The target is the bacterial tRNA threonylcarbamoyladenosine biosynthesis protein TsaE.

Target sequence: MAKYLSKSLSDTSRIAGEVLVELEKRVNQERATVLLLEGDLGSGKTTFTQVLAKHLGVRENLVSPTFVLIKSYRTKHHKFKKLVHLDAYRLDSGQDLERLGWNDLVTDPANLIVLEWPERVADLFAPTELKIDLKFIDQNTRAIQYEF

Starting binder sequence: REFTVDEVVELFREAGDEEIAEEVEDFLRSLIEEIKDSAGDDDWDRVTIGALNKQGALVLKLESDDDEREYYVDPDGVKNKDLMSAIRDALLEQ

Folding the sequences together gives this model.
């Protein structure tokens, strides 16, 4: 169990870098690496994704049209060739995600999939999926914890 | 398989569906414009469209020398679901 208080974007970036190191240790040659981000609105999930993306050589744009739930980016990372950012907030079940292309994404070991609101599609996940919990503390502070 | 907007539109024109072809062009270019606006960058060399299956997303791929992004268009998030279905069917038949 790793537990942090982040008081700045710089803190969150440092924590994301540590998470990336742990993800690299757990790469599976038969499937994508999936990182689940849990937390309420304002907990910093999208910000965490953005700083993680920067470690991969990707500049994540936070704004998306409402009709786009999944975005994929080419990376400069030696193992994770694509970053996939998925927001399940408006989905009701794993079937919704499967219709959108989940099986093609999750079967590609070069993908790092970062999924926000995993509880909306919890039926897709084994207990062994990697998960980060984020919590709002105050305007400049978030609590970030994970156990891989 | 991946198609440019012009290639997709031509599939409908070759079938004799000129009015639908115009609707397809307007639909796809509108989606692409919204995606480019959200990306904050209009400097893309190529935009292509693909379909994963008959019920799923359209995948819009934006490419440049240094960058590649894919945007999965949710069929439940678009107003003209019949047009999206027609596009998916046409692409998957190729």
């Amino acid at each position: 169990m790793a537990k942090y208080l982040s008081k700045s974007l710089s803190d969150t970036s440092r924590i994301a870098g540590e998470v990336l190191v742990e993800l690299e240790k757990r790469v599976n040659q038969e499937r994508a690496t999936v990182l689940l981000l849990e937390g309420d609105l304002g907990s910093g999930k999208t910000t965490f994704t953005q700083v993680l993306a920067k470690h991969l050589g990707v500049r994540e744009n936070l704004v998306s049209p409402t009709f786009v739930l999944i975005k994929s980016y080419r990376t400069k990372h030696h193992k994770f060739k694509k970053l996939v950012h998925l927001d399940a907030y408006r989905l009701d079940s794993g079937q919704d995600l499967e219709r959108l292309g989940w099986n093609d994404l999750v079967t590609d070991p070069a993908n790092l999939i970062v999924l926000e609101w995993p509880e909306r599609v919890a039926d897709l996940f084994a207990p062994t999926e990697l998960k980060i919990d984020l919590k709002f503390i105050d305007q400049n502070t978030r609590a970030i914890q994970y156990e891989f | 398989r991946e198609f440019t907007v012009d290639e997709v539109v031509e599939l409908f024109r070759e079938a004799g569906d000129e009015e639908i072809a115009e609707e397809v062009e307007d639909f796809l270019r509108s989606l692409i414009e919204e995606i480019k606006d959200s990306a904050g960058d209009d400097d893309w060399d190529r935009v292509t469209i693909g379909a994963l299956n008959k019920q799923g997303a359209l995948v819009l791929k934006l490419e440049s020398d240094d960058d590649e992004r894919e945007y999965y268009v949710d069929p439940d998030g678009v107003k003209n679901k019949d047009l999206m279905s027609a596009i998916r069917d046409a692409l998957l038949e190729q």

All structures and binding changes here come from a model's assessment of each variant's interface, not from measurement.

What happens when the binder takes Y71→E in its third strand and G77→F in the following loop? The result is a large predicted loss. E71 still lies against target V68 and K71, but a small, charged side chain probably covers them less well than an aromatic ring. F77 adds packing on target F67 and R90, while binder A57 loses target L100. Either substitution could be responsible.

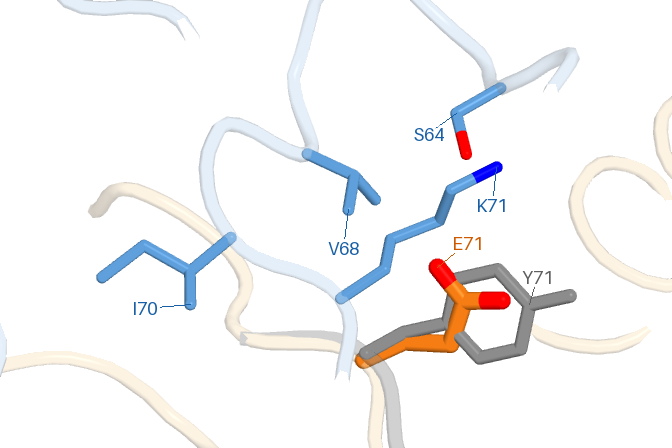
Y71→E beside target S64, V68, I70 and K71, with the old side chain gray, the new one orange and target residues blue. Dashes in these pictures mark polar contacts in a single prediction; the discussion ignores those that don't recur across predictions.

How does the starting binder respond to L52→V and Q55→G, both in a loop? Predicted binding is improved, and this variant becomes the parent sequence. Both positions only graze the target around R99, but binder N53, between them, gains hydrogen bonds to the backbone of target E98 and R99. Smaller neighbors may let it settle closer.

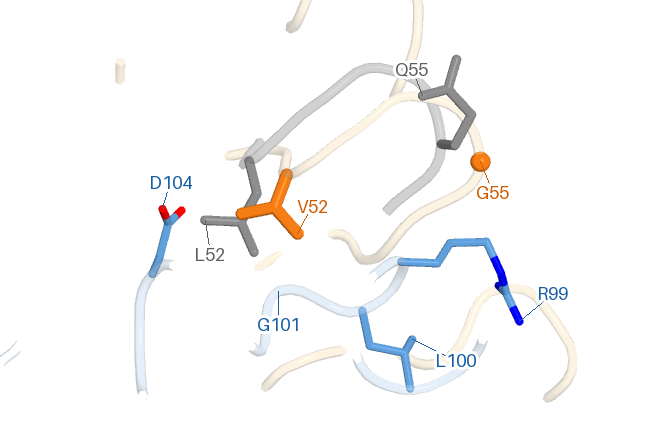
L52→V and Q55→G near target R99, L100, G101 and D104.

What about K54→D in that loop, with E70→Y in the third strand? This variant ranks far worse. D54 puts a negative charge near target D92, where repulsion is likely. E70 paired its backbone with target S72 and formed a salt bridge with target K82, whereas Y70 pairs with target L69 and I70. Binder E68 also loses its backbone bond to target R74, suggesting that the paired strands have slipped out of register.

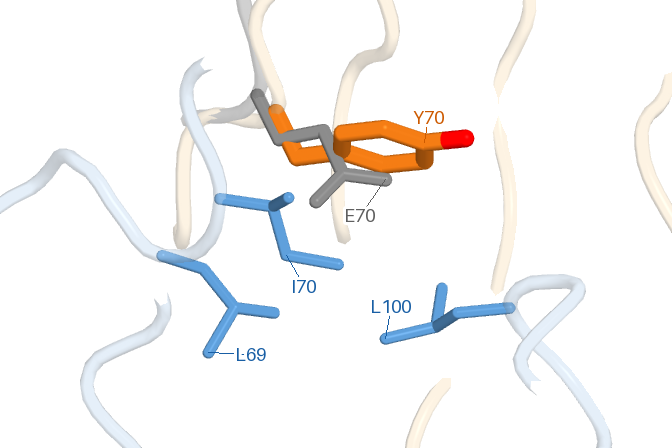
E70→Y with target L69, I70 and L100, the old binder laid onto the new pose.

Do E34→D in the second helix and D74→A just past the third strand make a difference? They are predicted to diminish binding. D34 still rests on target F67, and A74 keeps the backbone bond to that residue. Alanine cannot form the salt bridge that D74 made with target R90, a plausible cost, though the shorter side chain at 34 may also matter.

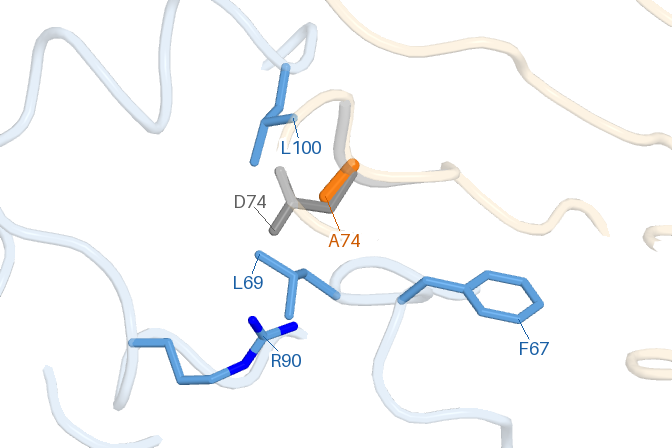
D74→A among target F67, L69, R90 and L100.

How do R69→P and Y71→D, both in the third strand, fare? Predicted binding is greatly reduced, and the model cannot place the binder with confidence. R69 had packed on target Y73 and formed a salt bridge with target E60, while Y71 covered target V68 and K71. Both side chains are gone, and proline, lacking a backbone NH, probably disrupts the strand too.

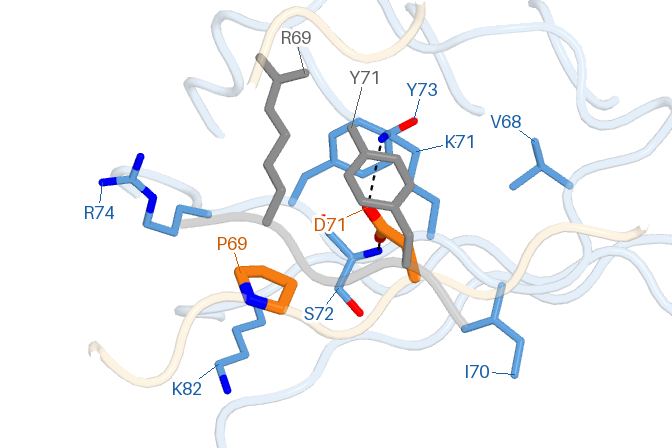
Y71→D and R69→P with target V68, I70, K71, S72, Y73, R74 and K82.

What if the charges stay the same, as in R69→K and D74→E? The variant ranks worse. K69 preserves the contacts with target E60 and Y73, but E74 lacks the salt bridge to target R90, and binder Y72 loses a backbone bond to target L69. As with alanine at 74, this hints that aspartate's particular reach matters, although K69 may share the cost.

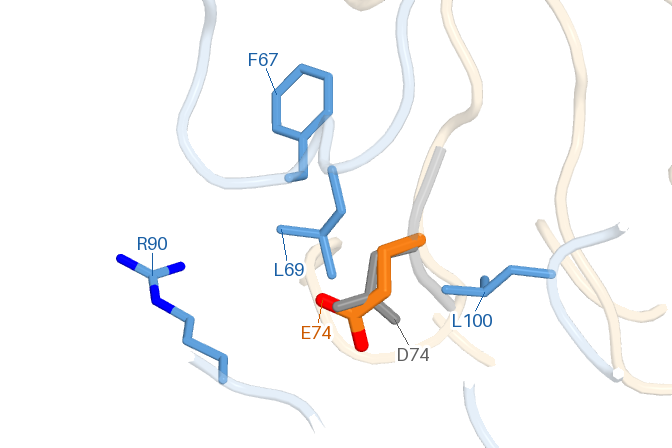
D74→E beside target F67, L69, R90 and L100.

What follows from the hydrophobic pair D65→L, in a loop, and E70→W? Predicted binding is essentially unchanged. Position 65 still only brushes target R74. W70 keeps the backbone pairing with target S72 and trades the salt bridge for packing on target S72, Y73, R74 and K82. A large ring can evidently fit here, so bulk alone seems not to explain the earlier variant with Y70.

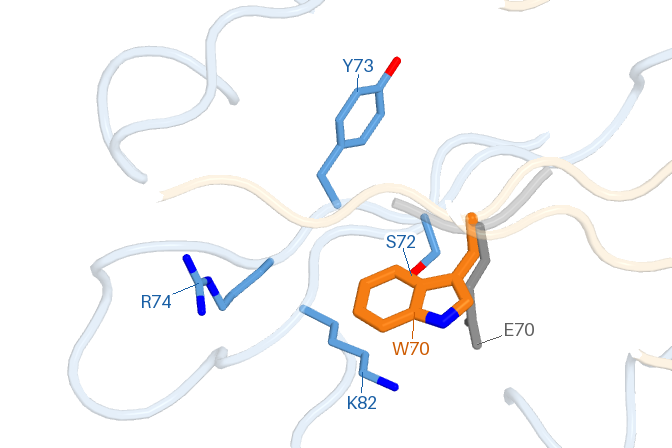
E70→W with target S72, Y73, R74 and K82.

Does the ranking move with K36→I in the second helix and G77→L? It stays about level. Neither side chain at 36 makes lasting contact with the target. Unlike glycine, L77 packs on target F67 and L69, but binder I35, S38 and N53 each lose a contact, which may offset the addition.

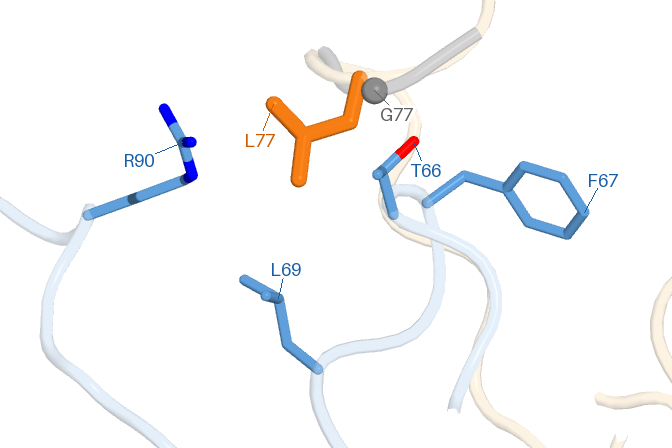
G77→L near target T66, F67, L69 and R90.

And if G77→L comes with L31→E in the second helix? There is no clear predicted gain or loss. The pose shifts, however: L31 lay against target F67, whereas E31 hydrogen-bonds to target N61. Binder E34 and I35 also leave F67, while L77 packs on it and binder E23 reaches target P65 and T66. Similar rankings can conceal different interfaces.

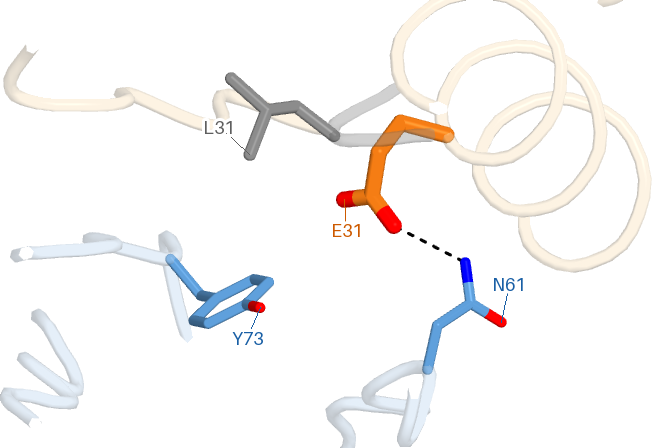
L31→E with target N61 and Y73, the old binder laid onto the new pose.

What comes of E70→L with the loop substitution D76→S? Predicted binding is about the same. L70 gives up the side-chain bonds to target S72 and K82 but retains the backbone pairing, and position 76 has no persistent contact before or after. Together with W70, this suggests that the backbone at 70 matters more than the charge.

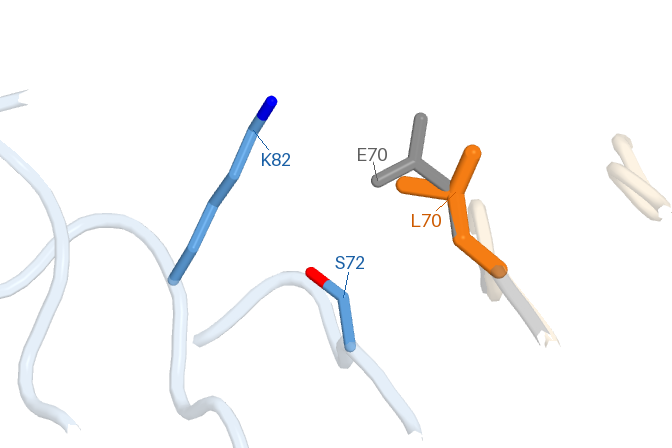
E70→L beside target S72 and K82.

Where do L31→V and D65→W leave the binder? They bring a predicted loss. V31 still packs on target F67, and W65 loses only a marginal contact with target R74. Valine is shorter than leucine and less suited to helices, but the contacts do not explain the result.

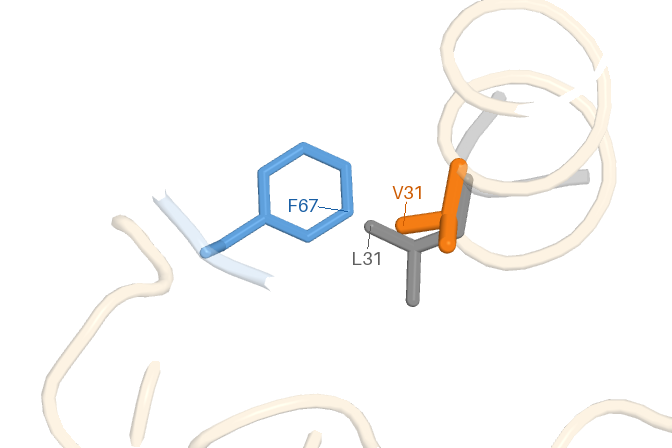
L31→V next to target F67.

What is the effect of R69→F with Y71→Q? Predicted binding is sharply reduced. F69 keeps the packing on target Y73 but cannot form a salt bridge with target E60. Q71 still touches target V68 and K71. Since glutamine is neutral, negative charge alone seems unlikely to explain all the losses involving position 71; the missing ring is a common thread.

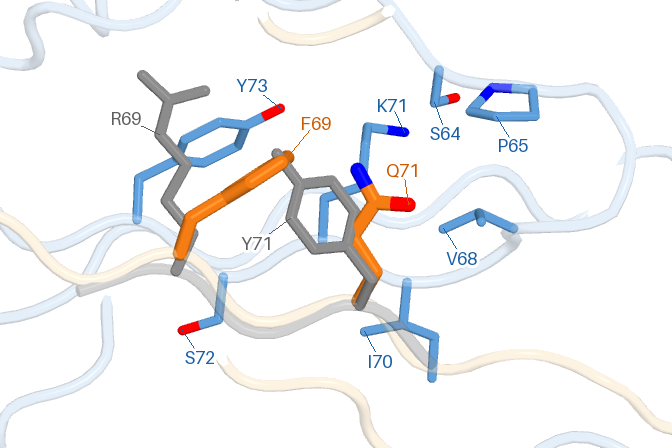
Y71→Q and R69→F with target S64, P65, V68, I70, K71, S72 and Y73.

How does L31→M combined with D76→R rank? It ranks better and becomes the parent sequence, retaining V52 and G55. M31 packs on target F67 as leucine did. R76 forms salt bridges with target D92 and D96, where aspartate had no stable partner, and binder S38 and R69 gain hydrogen bonds to target N61. Matching the acidic patch is the likeliest explanation, especially as serine at 76 made no such contacts, but methionine may contribute.

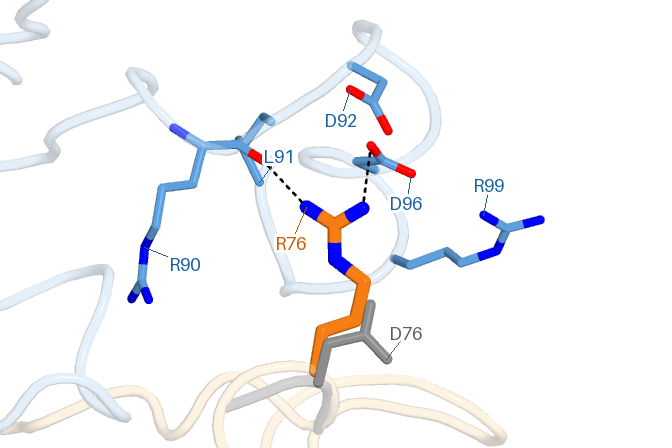
D76→R among target R90, L91, D92, D96 and R99.

What do S38→V, in the second helix, and Y71→W do to this parent? They are predicted to diminish binding. Both original side chains hydrogen-bonded to target N61. V38 bonds to it only through the backbone, while packing on target V63 and P65. W71 keeps the packing on target V68 and K71 but loses the bond. The two hydroxyl groups may therefore be useful, and an aromatic ring alone may not suffice.

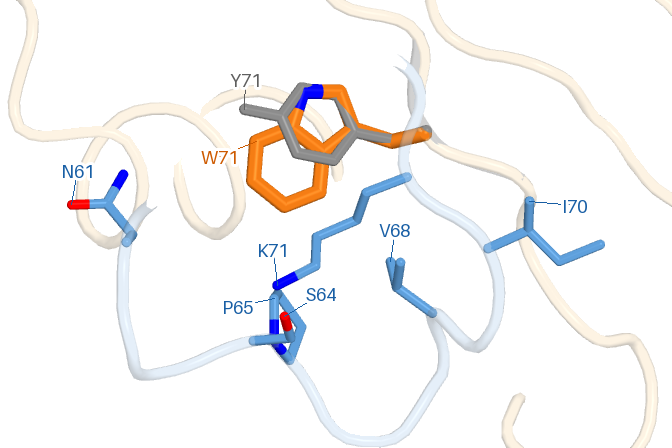
Y71→W with target N61, S64, P65, V68, I70 and K71.

What about S38→L with Y72→F in the third strand? This variant ranks worse. F72 reproduces tyrosine's backbone pairing with target L69 and I70 and its packing on target I70 and L105. L38, like valine, bonds to target N61 only through its backbone, and binder R69 loses its bond to N61 as well. The contacts point toward position 38 without isolating it.

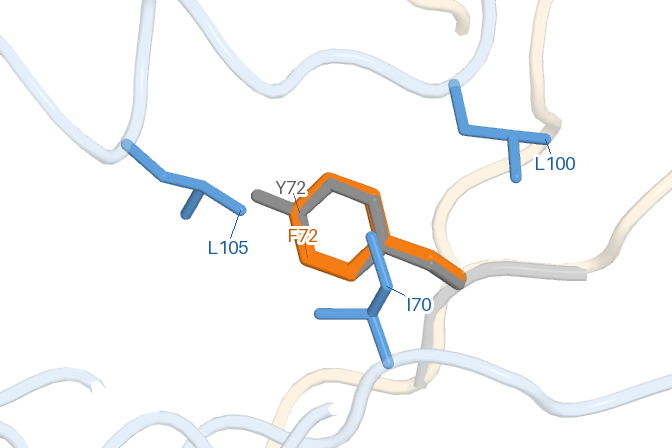
Y72→F beside target I70, L100 and L105.

How does the binder take R69→A and Y72→L? The predicted loss is large. A69 still touches target Y73 but forfeits arginine's hydrogen bonds to target N61 and the R59 backbone. L72 keeps the strand pairing, yet packs on target L100 instead of L105, and binder S38 loses its bond to N61. Weaker polar anchoring and poorer hydrophobic coverage may both contribute.

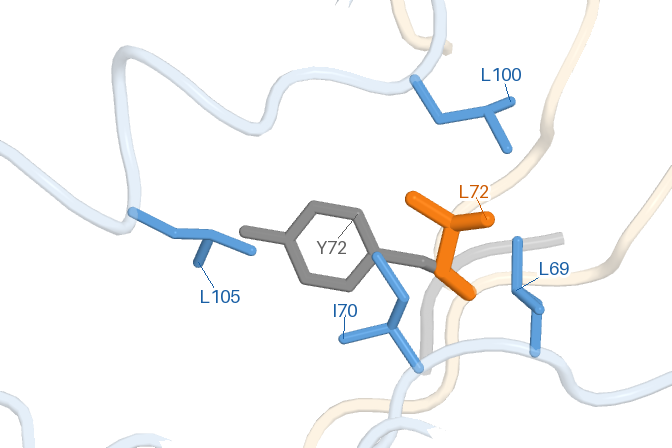
Y72→L with target L69, I70, L100 and L105.

The best design overall carries L31→M, L52→V, Q55→G and D76→R. It ranks better than the starting binder, and its interface is predicted with confidence.

Final binder sequence: REFTVDEVVELFREAGDEEIAEEVEDFLRSMIEEIKDSAGDDDWDRVTIGAVNKGGALVLKLESDDDEREYYVDPRGVKNKDLMSAIRDALLEQ

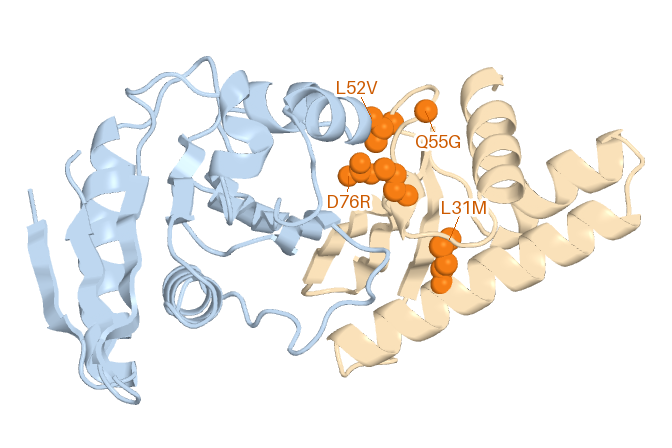
The final complex, with the target pale blue, the binder pale orange and side chains that differ from the start as orange spheres.

The predictions favor a binder whose residues 68 to 74 pair, backbone to backbone, with the target stretch from F67 to R74. Along it they favor arginine at 69 for polar contacts around target R59 to N61, tyrosine at 71 over target V68 and K71, an aromatic residue at 72 against target I70 and L105, and aspartate at 74. Position 70 appears more tolerant, provided the strand stays in register.

Around that strand, the preferred design covers target F67 with hydrophobic M31, I35 and V73, and offers a small hydroxyl side chain at 38 to target N61. It has compact residues at 52 and 55, with N53 bonding to the target R99 backbone, and arginine at 76 facing target D92 and D96. The predictions argue against proline in the pairing strand, replacing R69 or Y71, hydrophobic residues at 38 and negative charge near target D92. Because every variant carries two substitutions, these preferences for individual positions remain inferences.